# Designing an antibody Fv against an acidic helical face of FliT

The target is FliT from Rhodovibrio, a flagellar protein; the sequence used here may be only one of its domains. The site lies on helices and is crowded with acids: D11, D15, D16, E20, E38 and D67. Scattered among them are the bases R13, R22, R64 and R74, with small or greasy patches at T12, L18 and A19. A binder therefore has to satisfy many negative charges without burying its own charges badly, and still find enough neutral surface to pack against.

Every binding effect described here is a prediction, as are the structures; nothing was measured.

The binder is an antibody Fv. Its residues carry the prefix H: (heavy chain) or L: (light chain), and residues without a prefix belong to FliT. Numbering runs sequentially along each chain as shown, not by an antibody scheme.

Target sequence: MTASSTDSAIDTRLDDLLAEARGIENALAAGHEQDATELETGIQNICTDIAALPRESARTYLPRLQDLTDALDRISGTMRGRLDGLSAELKQHGARKTAVRAYGKAGSTSSTPTGRR

Starting design: VH: EVQLQESGPSLVKPSQTLSLTCSVTGDSITRIYWSWIRKFPGNKLEYMGYIKQSGSTYYHPSLKSRISITRDTSKNQYYLQLNSVTTEDTATYYCARSIVDYWGQGTSVTVSS VL: DIVLTQSPATLSVTPGDSVSLSCRASQSIVDYLHWYQQKSHESPRLLIKYASTLASGIPSRFSGSGSGTDFTLSINSVETEDFGMYFCQQRLGGLITFGGGTKLEIK

Here is the predicted structure of the unmutated complex.
Amino acid sequence: MTASSTDSAIDTRLDDLLAEARGIENALAAGHEQDATELETGIQNICTDIAALPRESARTYLPRLQDLTDALDRISGTMRGRLDGLSAELKQHGARKTAVRAYGKAGSTSSTPTGRR
Amino acid sequence: EVQLQESGPSLVKPSQTLSLTCSVTGDSITRIYWSWIRKFPGNKLEYMGYIKQSGSTYYHPSLKSRISITRDTSKNQYYLQLNSVTTEDTATYYCARSIVDYWGQGTSVTVSS
Amino acid sequence: DIVLTQSPATLSVTPGDSVSLSCRASQSIVDYLHWYQQKSHESPRLLIKYASTLASGIPSRFSGSGSGTDFTLSINSVETEDFGMYFCQQRLGGLITFGGGTKLEIK
């Protein structure tokens, strides 16, 4: 890679991450279990790498970073909704003493882009 | 220059496992995602799945029970394994960088008695 | 699942003609539509990313347009090296899928 190698690598990695995010999102919508931990790590890493670029180069990636962020927010929202639904089901069956929220409200309160100032 | 080359058997019997190798030069398989795609007779393309730099995988849901994508980072190679093949798996198989910008040359696989 | 329908299935032209190939998505994919070319006995190659961005090394006679559900690949003044198969691909719907292809052939 001789020309603009940093930008080319970032562009390809963004495409990969975006396709992964959409895949997770659709699998969740179809009722399949998913783990978004690697996606979150990948997004964090690419944001770090983009932030290290010259400002003009970094700016070109912002629309796709926004798309990634939006997808992650939707993934998080879907997972939360499932957990809320399970909690409601356990209350209907009288299993209230086992209702420990594994992901917790801490995950919701630490979300950055949409729910916090 | 990134180059990808598929290798493996051109003929596999039904119910056996199809095993293919993708050899990559000009890029590291630990840097980005790497894919398998196949083209059926009649020019229909199907995206089969990918392996991430971490070694984790994504598979097309219709193949999930039969497909495995693995890698050997010391050889800069990644692999497709498709179990319990039928004649409907007859296709040209491509490895590809990412999702998807460079394609390998393709290898024709026939599943026949 | 998002289905991509390409039309026409075959397009017969003379070198020098200008042509347009259609790809229609069964639901909106915004601009997450990519175009590939596959010549006889060759591997596919990426032509256009995100509906309208020319891939590196692709001649400027190729262009793409559209968003949502209707997408067009245009070739201005077809050259003899352009004959072959053309596929669209979407990456928004979770499952990465391809269209059925358009064969561009000499008249």
């Amino acid at each position: 890679m001789t020309a603009s190698s940093t930008d080319s690598a970032i562009d390809t990695r963004l495409d990969d991450l975006l396709a992964e995010a959409r895949g997770i999102e659709n699998a969740l919508a179809a009722g399949h279990e998913q783990d978004a931990t690697e996606l979150e790590t990948g997004i964090q890493n690419i944001c770090t790498d983009i932030a290290a670029l010259p400002r003009e180069s970094a700016r070109t990636y912002l629309p796709r970073l926004q798309d990634l962020t939006d997808a992650l927010d939707r993934i998080s929202g879907t997972m939360r909704g499932r957990l809320d639904g399970l909690s409601a089901e356990l209350k209907q069956h009288g299993a209230r003493k086992t209702a420990v929220r594994a992901y917790g409200k801490a995950g919701s309160t630490s979300s950055t882009p949409t729910g916090r100032r | 220059e990134v180059q990808l080359q598929e290798s493996g058997p051109s003929l596999v019997k039904p119910s056996q496992t199809l095993s293919l190798t993708c050899s990559v030069t000009g890029d590291s398989i630990t840097r980005i995602y790497w894919s398998w795609i196949r083209k059926f007779p009649g020019n229909k393309l199907e995206y089969m799945g990918y392996i991430k730099q971490s070694g984790s995988t994504y598979y097309h849901p219709s193949l999930k029970s039969r497909i495995s994508i693995t890698r050997d980072t010391s050889k800069n190679q990644y692999y497709l394994q498709l179990n319990s093949v039928t004649t409907e798996d007859t296709a040209t198989y491509y490895c590809a960088r990412s999702i998807v910008d460079y394609w390998g040359q393709g290898t024709s696989v026939t599943v026949s008695s | 699942d998002i289905v991509l329908t390409q039309s026409p299935a075959t397009l017969s032209v003379t070198p020098g003609d200008s042509v347009s190939l259609s790809c229609r998505a069964s639901q909106s994919i915004v601009d997450y539509l990519h175009w590939y070319q596959q010549k006889s006995h060759e591997s596919p190659r990426l032509l256009i990313k995100y509906a309208s961005t020319l891939a590196s090394g692709i001649p400027s006679r190729f262009s793409g347009s559209g968003s949502g559900t209707d997408f067009t690949l245009s070739i201005n003044s077809v050259e003899t090296e352009d004959f072959g198969m053309y596929f669209c691909q979407q990456r928004l719907g979770g499952l990465i899928t391809f269209g059925g292809g358009t064969k561009l052939e000499i008249k």

In the starting model, H:K52 formed salt bridges with E20 and E38, while L:K49 and L:R91 paired with acids on the light-chain side. H:I32, H:Y33 and H:I99 packed around T12, R13 and D16. Each step below applied its mutations to the incumbent, the best design so far.

## 1. L:Y50H + L:L92Y

This pair, in CDR-L2 and CDR-L3, came out ahead in the prediction and became the incumbent. L:Y50 had hydrogen-bonded to D15 and packed on D15 and R64; L:H50 kept the hydrogen bond and the R64 packing. L:L92 had only packed on R22, whereas L:Y92 also hydrogen-bonded to it through its backbone. The salt bridge from L:K49 to D15 disappeared. The larger, aromatic L:Y92 may have offered R22 a better surface, but the two mutations were never separated, so neither can claim the gain.

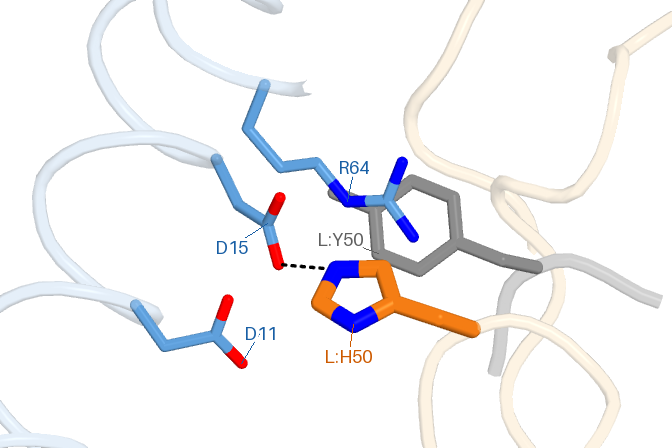
L:Y50H in close-up, with the old side chain in gray, the new one in orange and target residues D11, D15 and R64 in blue. The close-ups each come from a single predicted structure, whose polar contacts are dashed; some don't hold up in repeat predictions, and the text doesn't count them.

## 2. H:R97G

Removing the side chain of H:R97, in CDR-H3, was predicted to be harmless, with binding about level; the incumbent stayed. The arginine had made only slight contact with T12, and the glycine made no lasting contact at all. Elsewhere, H:K52 packed on E20, L:Y32 hydrogen-bonded to R64 and L:Y92 packed on L18. Since so little contact was given up, a near-neutral result is unsurprising.

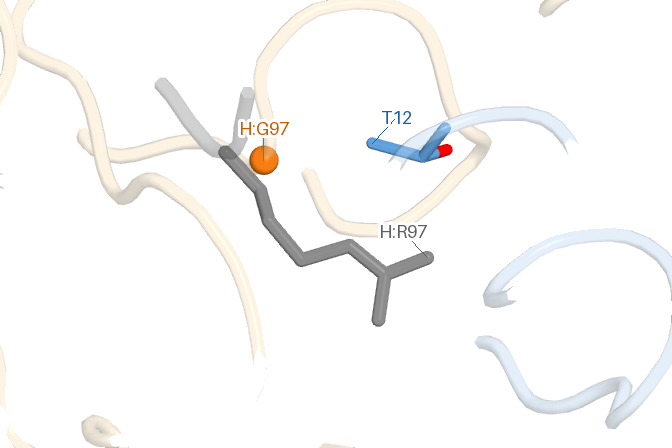
H:R97G in close-up, with target residue T12.

## 3. H:I99E

Placing an acid at H:99, in CDR-H3, was predicted to weaken binding, and the mutation was dropped. The isoleucine had packed on D16. The glutamate packed on T12 and D15 instead, which brought its negative charge close to that of D15. Repulsion between like charges is the likely reason.

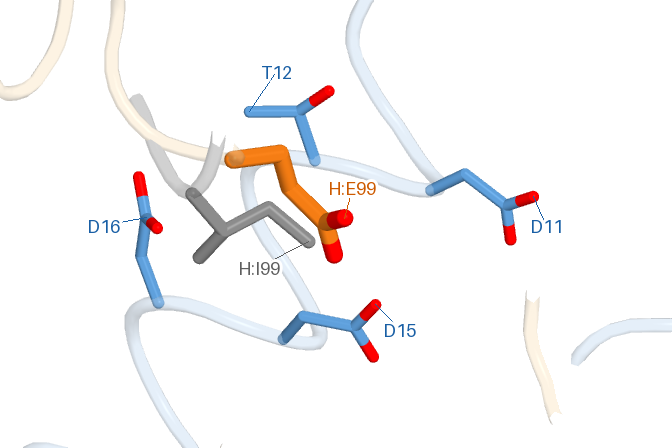
H:I99E in close-up, with target residues D11, T12, D15 and D16.

## 4. H:R97K + H:I99E

This CDR-H3 pair was expected to be a far weaker binder, so the incumbent held. Before the change, H:R97 grazed T12 and H:I99 packed on D16. Afterwards the model could not place the variant with confidence, leaving no new contacts to interpret. H:I99E had already been predicted to be harmful alone, and its negative charge probably contributed here. H:R97K was not tried by itself, so its share is unknown.

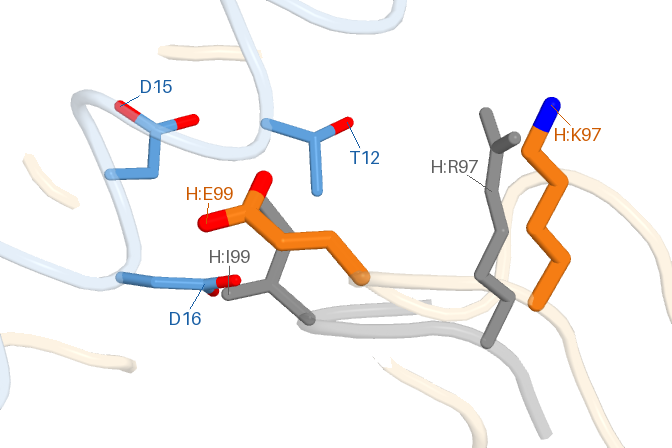
H:I99E and H:R97K in close-up, with target residues T12, D15 and D16.

## 5. H:Y33K

Exchanging the tyrosine at H:33, in CDR-H1, for lysine was predicted to make binding worse, and the incumbent was kept. The tyrosine had packed on D16 and hydrogen-bonded to E20. On paper the lysine did well: it formed a salt bridge with E20, packed on D16 and hydrogen-bonded to the D16 backbone. What it lacked was the aromatic ring, whose loss may have cost more than the new charge pairing returned.

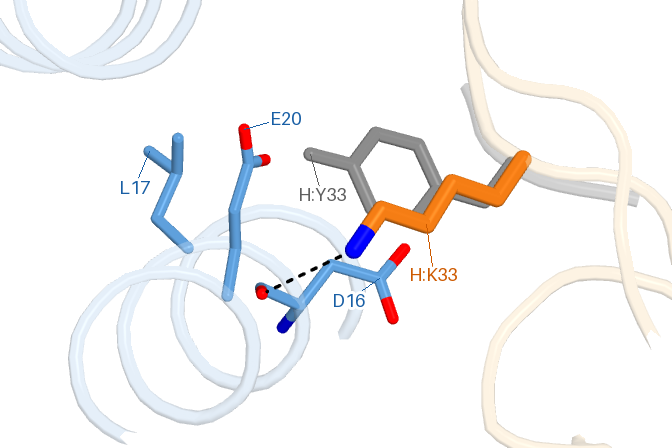
H:Y33K in close-up, with target residues D16, L17 and E20.

## 6. H:I99K

With lysine at H:99, the design was predicted to bind far worse, and the mutation was not carried forward. The isoleucine's packing on D16 was the contact at stake, and the variant had no reliable modelled placement to show what replaced it. A positive charge might seem welcome among these acids, but the prediction suggests that a charged side chain fits poorly at this position, whichever its sign.

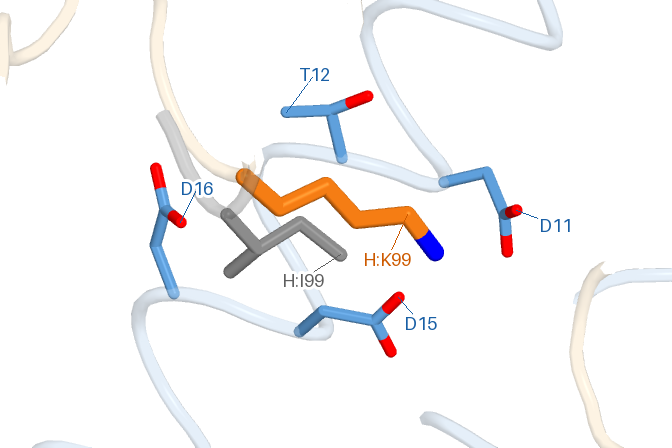
H:I99K laid onto the earlier design's pose, with target residues D11, T12, D15 and D16.

## 7. H:I99R

Arginine at the same CDR-H3 position also came out behind in the prediction, though by less than lysine, and the incumbent remained. This time there were contacts to inspect. H:R99 formed a salt bridge with D11, and it both hydrogen-bonded to and packed on T12, in place of the isoleucine's packing on D16. The whole pose shifted: H:D101 gained a hydrogen bond to S8, while L:Y32 lost its hydrogen bond to D67. Accommodating a large charged side chain may have disturbed the rest of the interface, outweighing the new salt bridge.

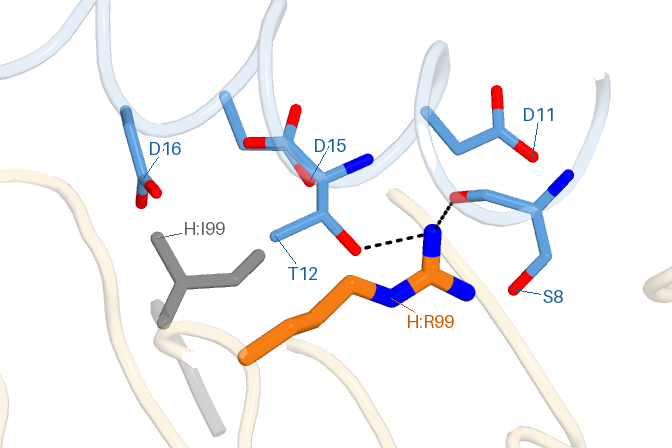
H:I99R in close-up, with target residues S8, D11, T12, D15 and D16.

## 8. H:D101K

Reversing the charge at H:101, in CDR-H3, was predicted to be strongly harmful, and the incumbent went on unchanged. The aspartate had hydrogen-bonded to T12. No trustworthy pose emerged for the lysine variant, so whether it found a partner cannot be said. Losing the T12 hydrogen bond could account for some of the damage, but that single contact does not explain its size.

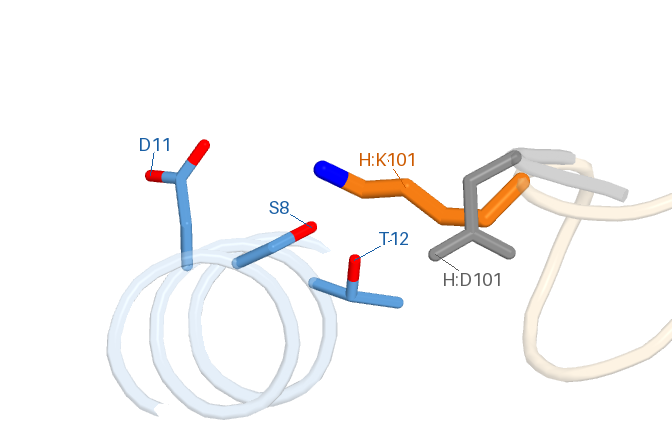
H:D101K laid onto the earlier design's pose, with target residues S8, D11 and T12.

## 9. L:Y32W

Trading one aromatic residue for a larger one at L:32, in CDR-L1, made almost no difference to predicted binding, and the incumbent stayed. The tyrosine had packed on L18 and hydrogen-bonded to D67; the tryptophan gave up that hydrogen bond but packed on L18, A19 and R22. The pose moved as well. L:K49 regained a salt bridge with D15 and H:R31 made a backbone hydrogen bond to R13, while H:I99 lost its packing on D16 and L:H50 its packing on R64. Wider aromatic packing may have roughly offset what was lost.

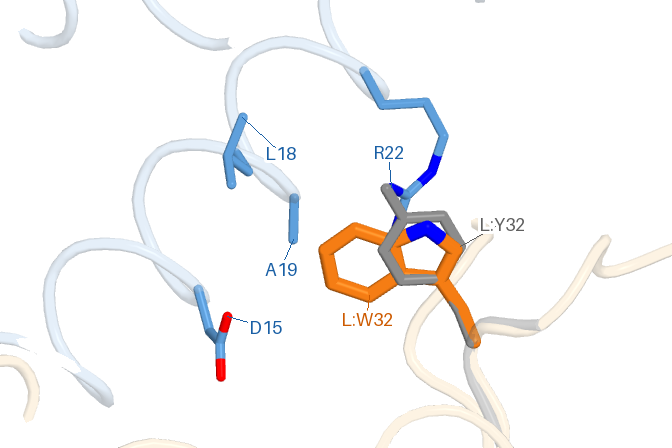
L:Y32W in close-up, with the old binder laid onto the new pose and target residues D15, L18, A19 and R22.

## 10. H:R31Y + H:K52R

This pair, in CDR-H1 and CDR-H2, was expected to be a weaker binder, and neither mutation was kept. H:R31 had lightly touched A9 and R13; H:Y31 packed on A9. H:R52 preserved the salt bridges that H:K52 had made with E20 and E38, and L:Y32 gained packing on R22. Nothing in these contacts accounts for the decline, and the two mutations were not tested apart.

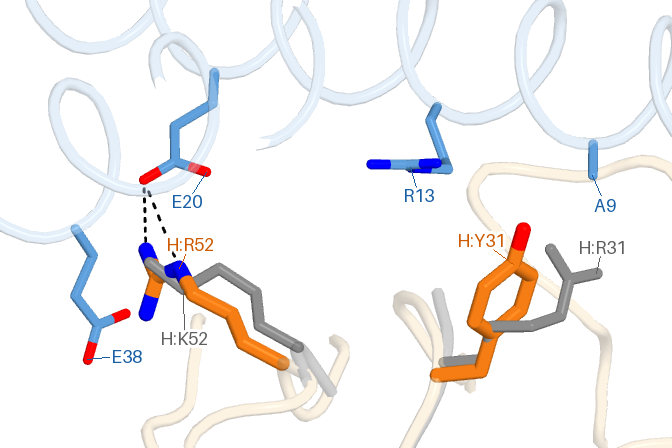
H:K52R and H:R31Y in close-up, with target residues A9, R13, E20 and E38.

## 11. H:S54E

Glutamate at H:54, in CDR-H2, was predicted to weaken binding severely, leaving the incumbent in place. The serine had hydrogen-bonded to E38. The variant's pose was too uncertain to read, but the chemistry offers a plausible reason: a small neutral side chain beside a target acid had been replaced by another acid, inviting repulsion.

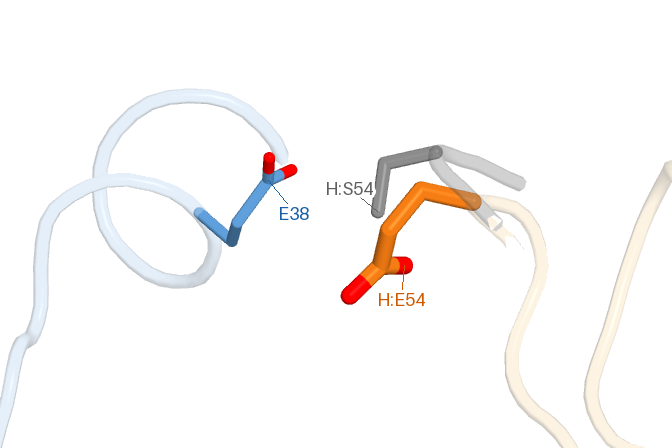
H:S54E in close-up, with target residue E38.

## 12. H:I99N

Asparagine at H:99 was predicted to be harmless, roughly matching the incumbent, which was retained. It replaced the isoleucine's packing on D16 with packing on T12 and a hydrogen bond to D15, and H:I32 added packing on A9. Asparagine is polar but uncharged. Set beside the glutamate, lysine and arginine results, this suggests that the position tolerates polarity better than a full charge.

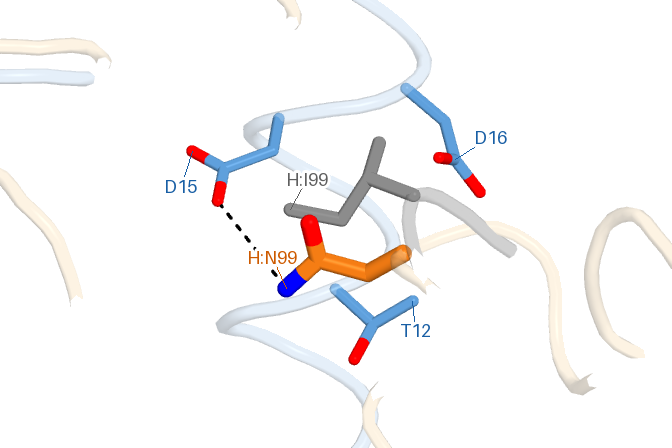
H:I99N in close-up, with target residues T12, D15 and D16.

## 13. H:S98G

Trimming H:S98, in CDR-H3, to glycine was predicted to be helpful, and the variant became the incumbent. The serine had hydrogen-bonded to D16, whereas the glycine only skimmed T12 and D16. L:R91 gained packing on D15. The contacts do not explain why giving up a hydrogen bond should improve the prediction.

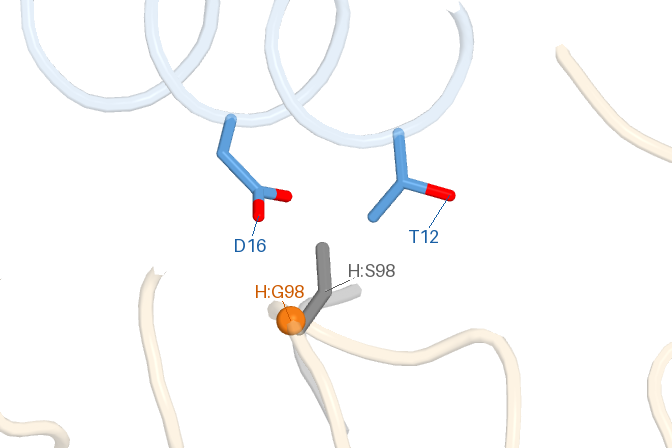
H:S98G in close-up, with target residues T12 and D16.

## 14. H:I32V

Shortening H:I32, in CDR-H1, to valine was predicted to strengthen binding, and the mutation was carried forward. Packing on T12 and R13 became packing on T12 and A9, and H:Y33 gained a backbone hydrogen bond to D16. There were losses on the light chain: L:H50 no longer packed on D15, L:R91 lost a salt bridge with D16, and L:G93 lost a backbone hydrogen bond to N26. A slightly smaller greasy side chain may simply suit the small residues A9 and T12 better.

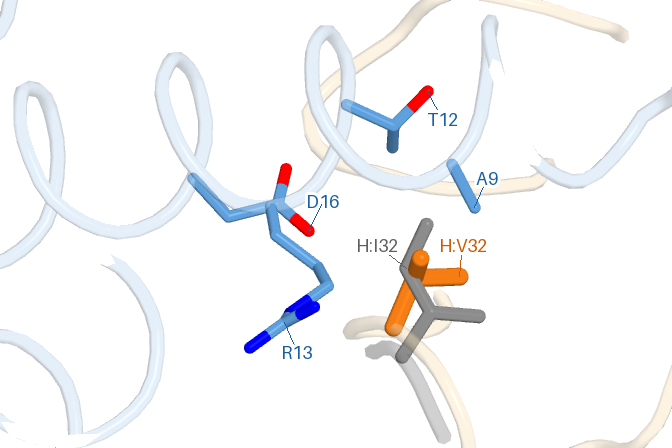
H:I32V in close-up, with target residues A9, T12, R13 and D16.

## 15. L:R91I

Replacing the arginine at L:91, in CDR-L3, with isoleucine was predicted to make the design bind better, and it became the incumbent. The arginine had hydrogen-bonded to the backbone of D15 and packed on that residue; the isoleucine kept only the packing. Around it, L:Y32 gained packing on L18 and R64 and a hydrogen bond to R64, but lost its packing on R22. H:I99 lost a backbone hydrogen bond to D16, and H:D101 its packing on T12. The new L:Y32 contacts may have helped, though the mixed changes leave the cause open.

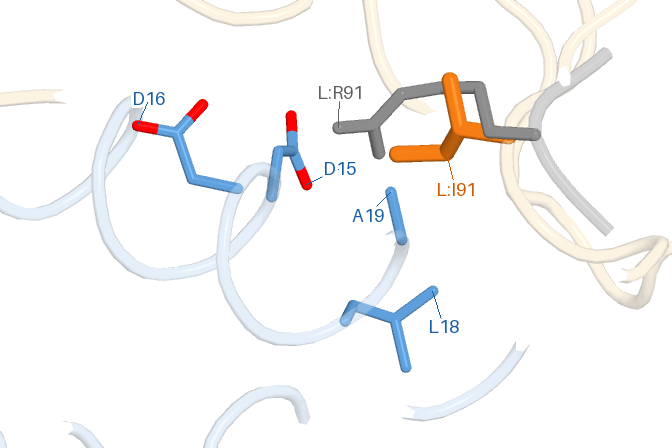
L:R91I in close-up, with target residues D15, D16, L18 and A19.

## 16. L:Y32G + L:Y92W

This CDR-L1 and CDR-L3 pair was predicted to be a much worse binder, and the incumbent was kept. L:Y32 had packed on L18, R64 and D67 and hydrogen-bonded to R64 and D67; L:G32 held none of those contacts. L:W92 kept packing on R22 and added L18, while its backbone hydrogen bond moved from R22 to N26. The pose shifted, L:D31 lost its salt bridge with R64, and L:K49 ended up near that like-charged arginine. Losing the aromatic side chain at L:32 is a likely contributor, but the pair does not isolate it.

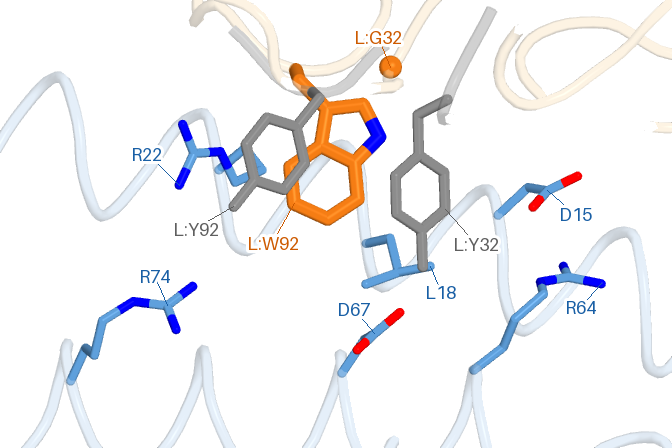
L:Y92W and L:Y32G in close-up, with target residues D15, L18, R22, R64, D67 and R74.

## 17. H:Y59F

Taking the hydroxyl off H:Y59, in CDR-H2, left predicted binding essentially unchanged, so the incumbent stayed. Neither the tyrosine nor the phenylalanine held a steady contact with FliT. With no direct role at the interface to lose, little effect would be expected.

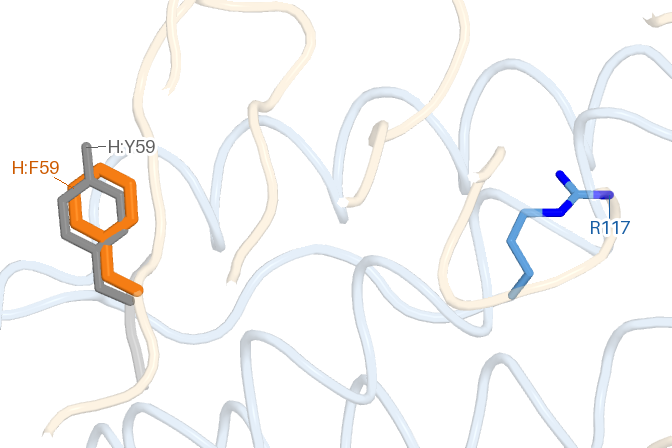
H:Y59F in close-up, with target residue R117.

## 18. L:D31Y

Tyrosine at L:31, in CDR-L1, came out about even with the incumbent in the prediction and was not adopted. The aspartate had formed a salt bridge with R64. The tyrosine packed on R64 instead and hydrogen-bonded to D67; L:H50 gained a hydrogen bond to R64 as L:Y32 lost its own. Aromatic packing and a new hydrogen bond may have compensated for the missing charge pair.

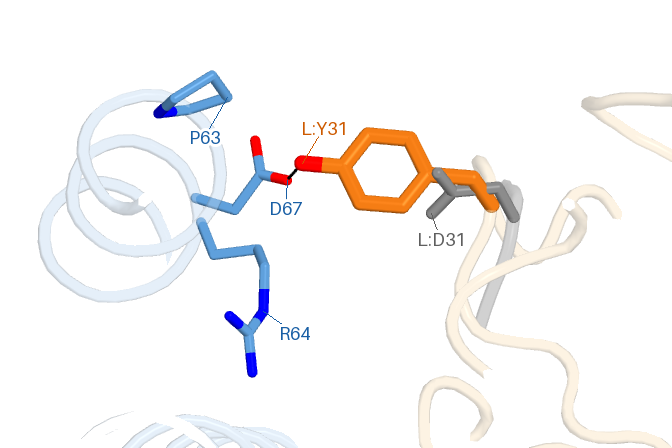
L:D31Y in close-up, with target residues P63, R64 and D67.

## The final design

The best design overall was the incumbent from step 15, carrying L:Y50H, L:L92Y, H:S98G, H:I32V and L:R91I. It was predicted to bind far better than the starting design, and its interface was modelled with confidence.

Final design: VH: EVQLQESGPSLVKPSQTLSLTCSVTGDSITRVYWSWIRKFPGNKLEYMGYIKQSGSTYYHPSLKSRISITRDTSKNQYYLQLNSVTTEDTATYYCARGIVDYWGQGTSVTVSS VL: DIVLTQSPATLSVTPGDSVSLSCRASQSIVDYLHWYQQKSHESPRLLIKHASTLASGIPSRFSGSGSGTDFTLSINSVETEDFGMYFCQQIYGGLITFGGGTKLEIK

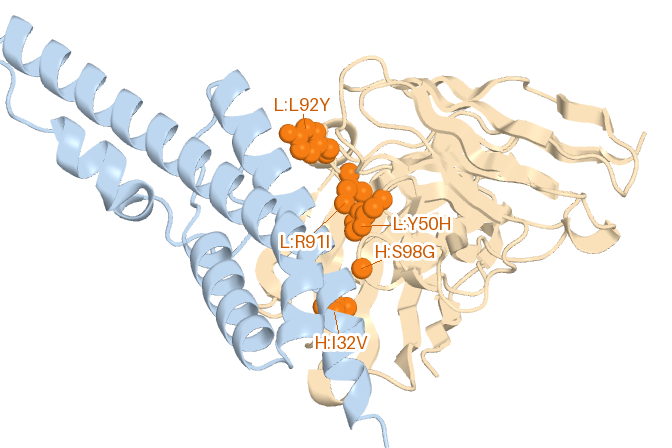
The whole final complex, with the target in pale blue, the binder in pale orange and the side chains that differ from the start shown as orange spheres.

## What this target wants from a binder

The predictions favor a binder that meets the acids at chosen points rather than one that adds positive charge everywhere. H:K52 is the clearest such point, bridging E20 and E38 in the final model. Arginine kept both bridges, but it was tried only alongside H:R31Y, so its own effect is unknown. Near E38, H:54 favors a small neutral side chain over an acid.

At the center, H:Y33 is best left aromatic, since lysine fell behind despite its salt bridge. H:99 favors a neutral side chain: isoleucine and asparagine were about equal, while glutamate, lysine and arginine were all predicted to be worse. Nearby, valine at H:32 and glycine at H:98 were favored, and H:D101, which hydrogen-bonds to T12, should not become lysine.

On the light chain, an aromatic residue at L:32 looks valuable. Tyrosine and tryptophan were about equal, and glycine appeared only in a pair that did badly. L:91 favors isoleucine over arginine, even next to D15. L:H50 and L:Y92 are supported as a pair, not individually. L:31 can engage R64 as either aspartate or tyrosine.

What to avoid, then, is an acid facing the target's acids, and equally the assumption that a new salt bridge guarantees a gain.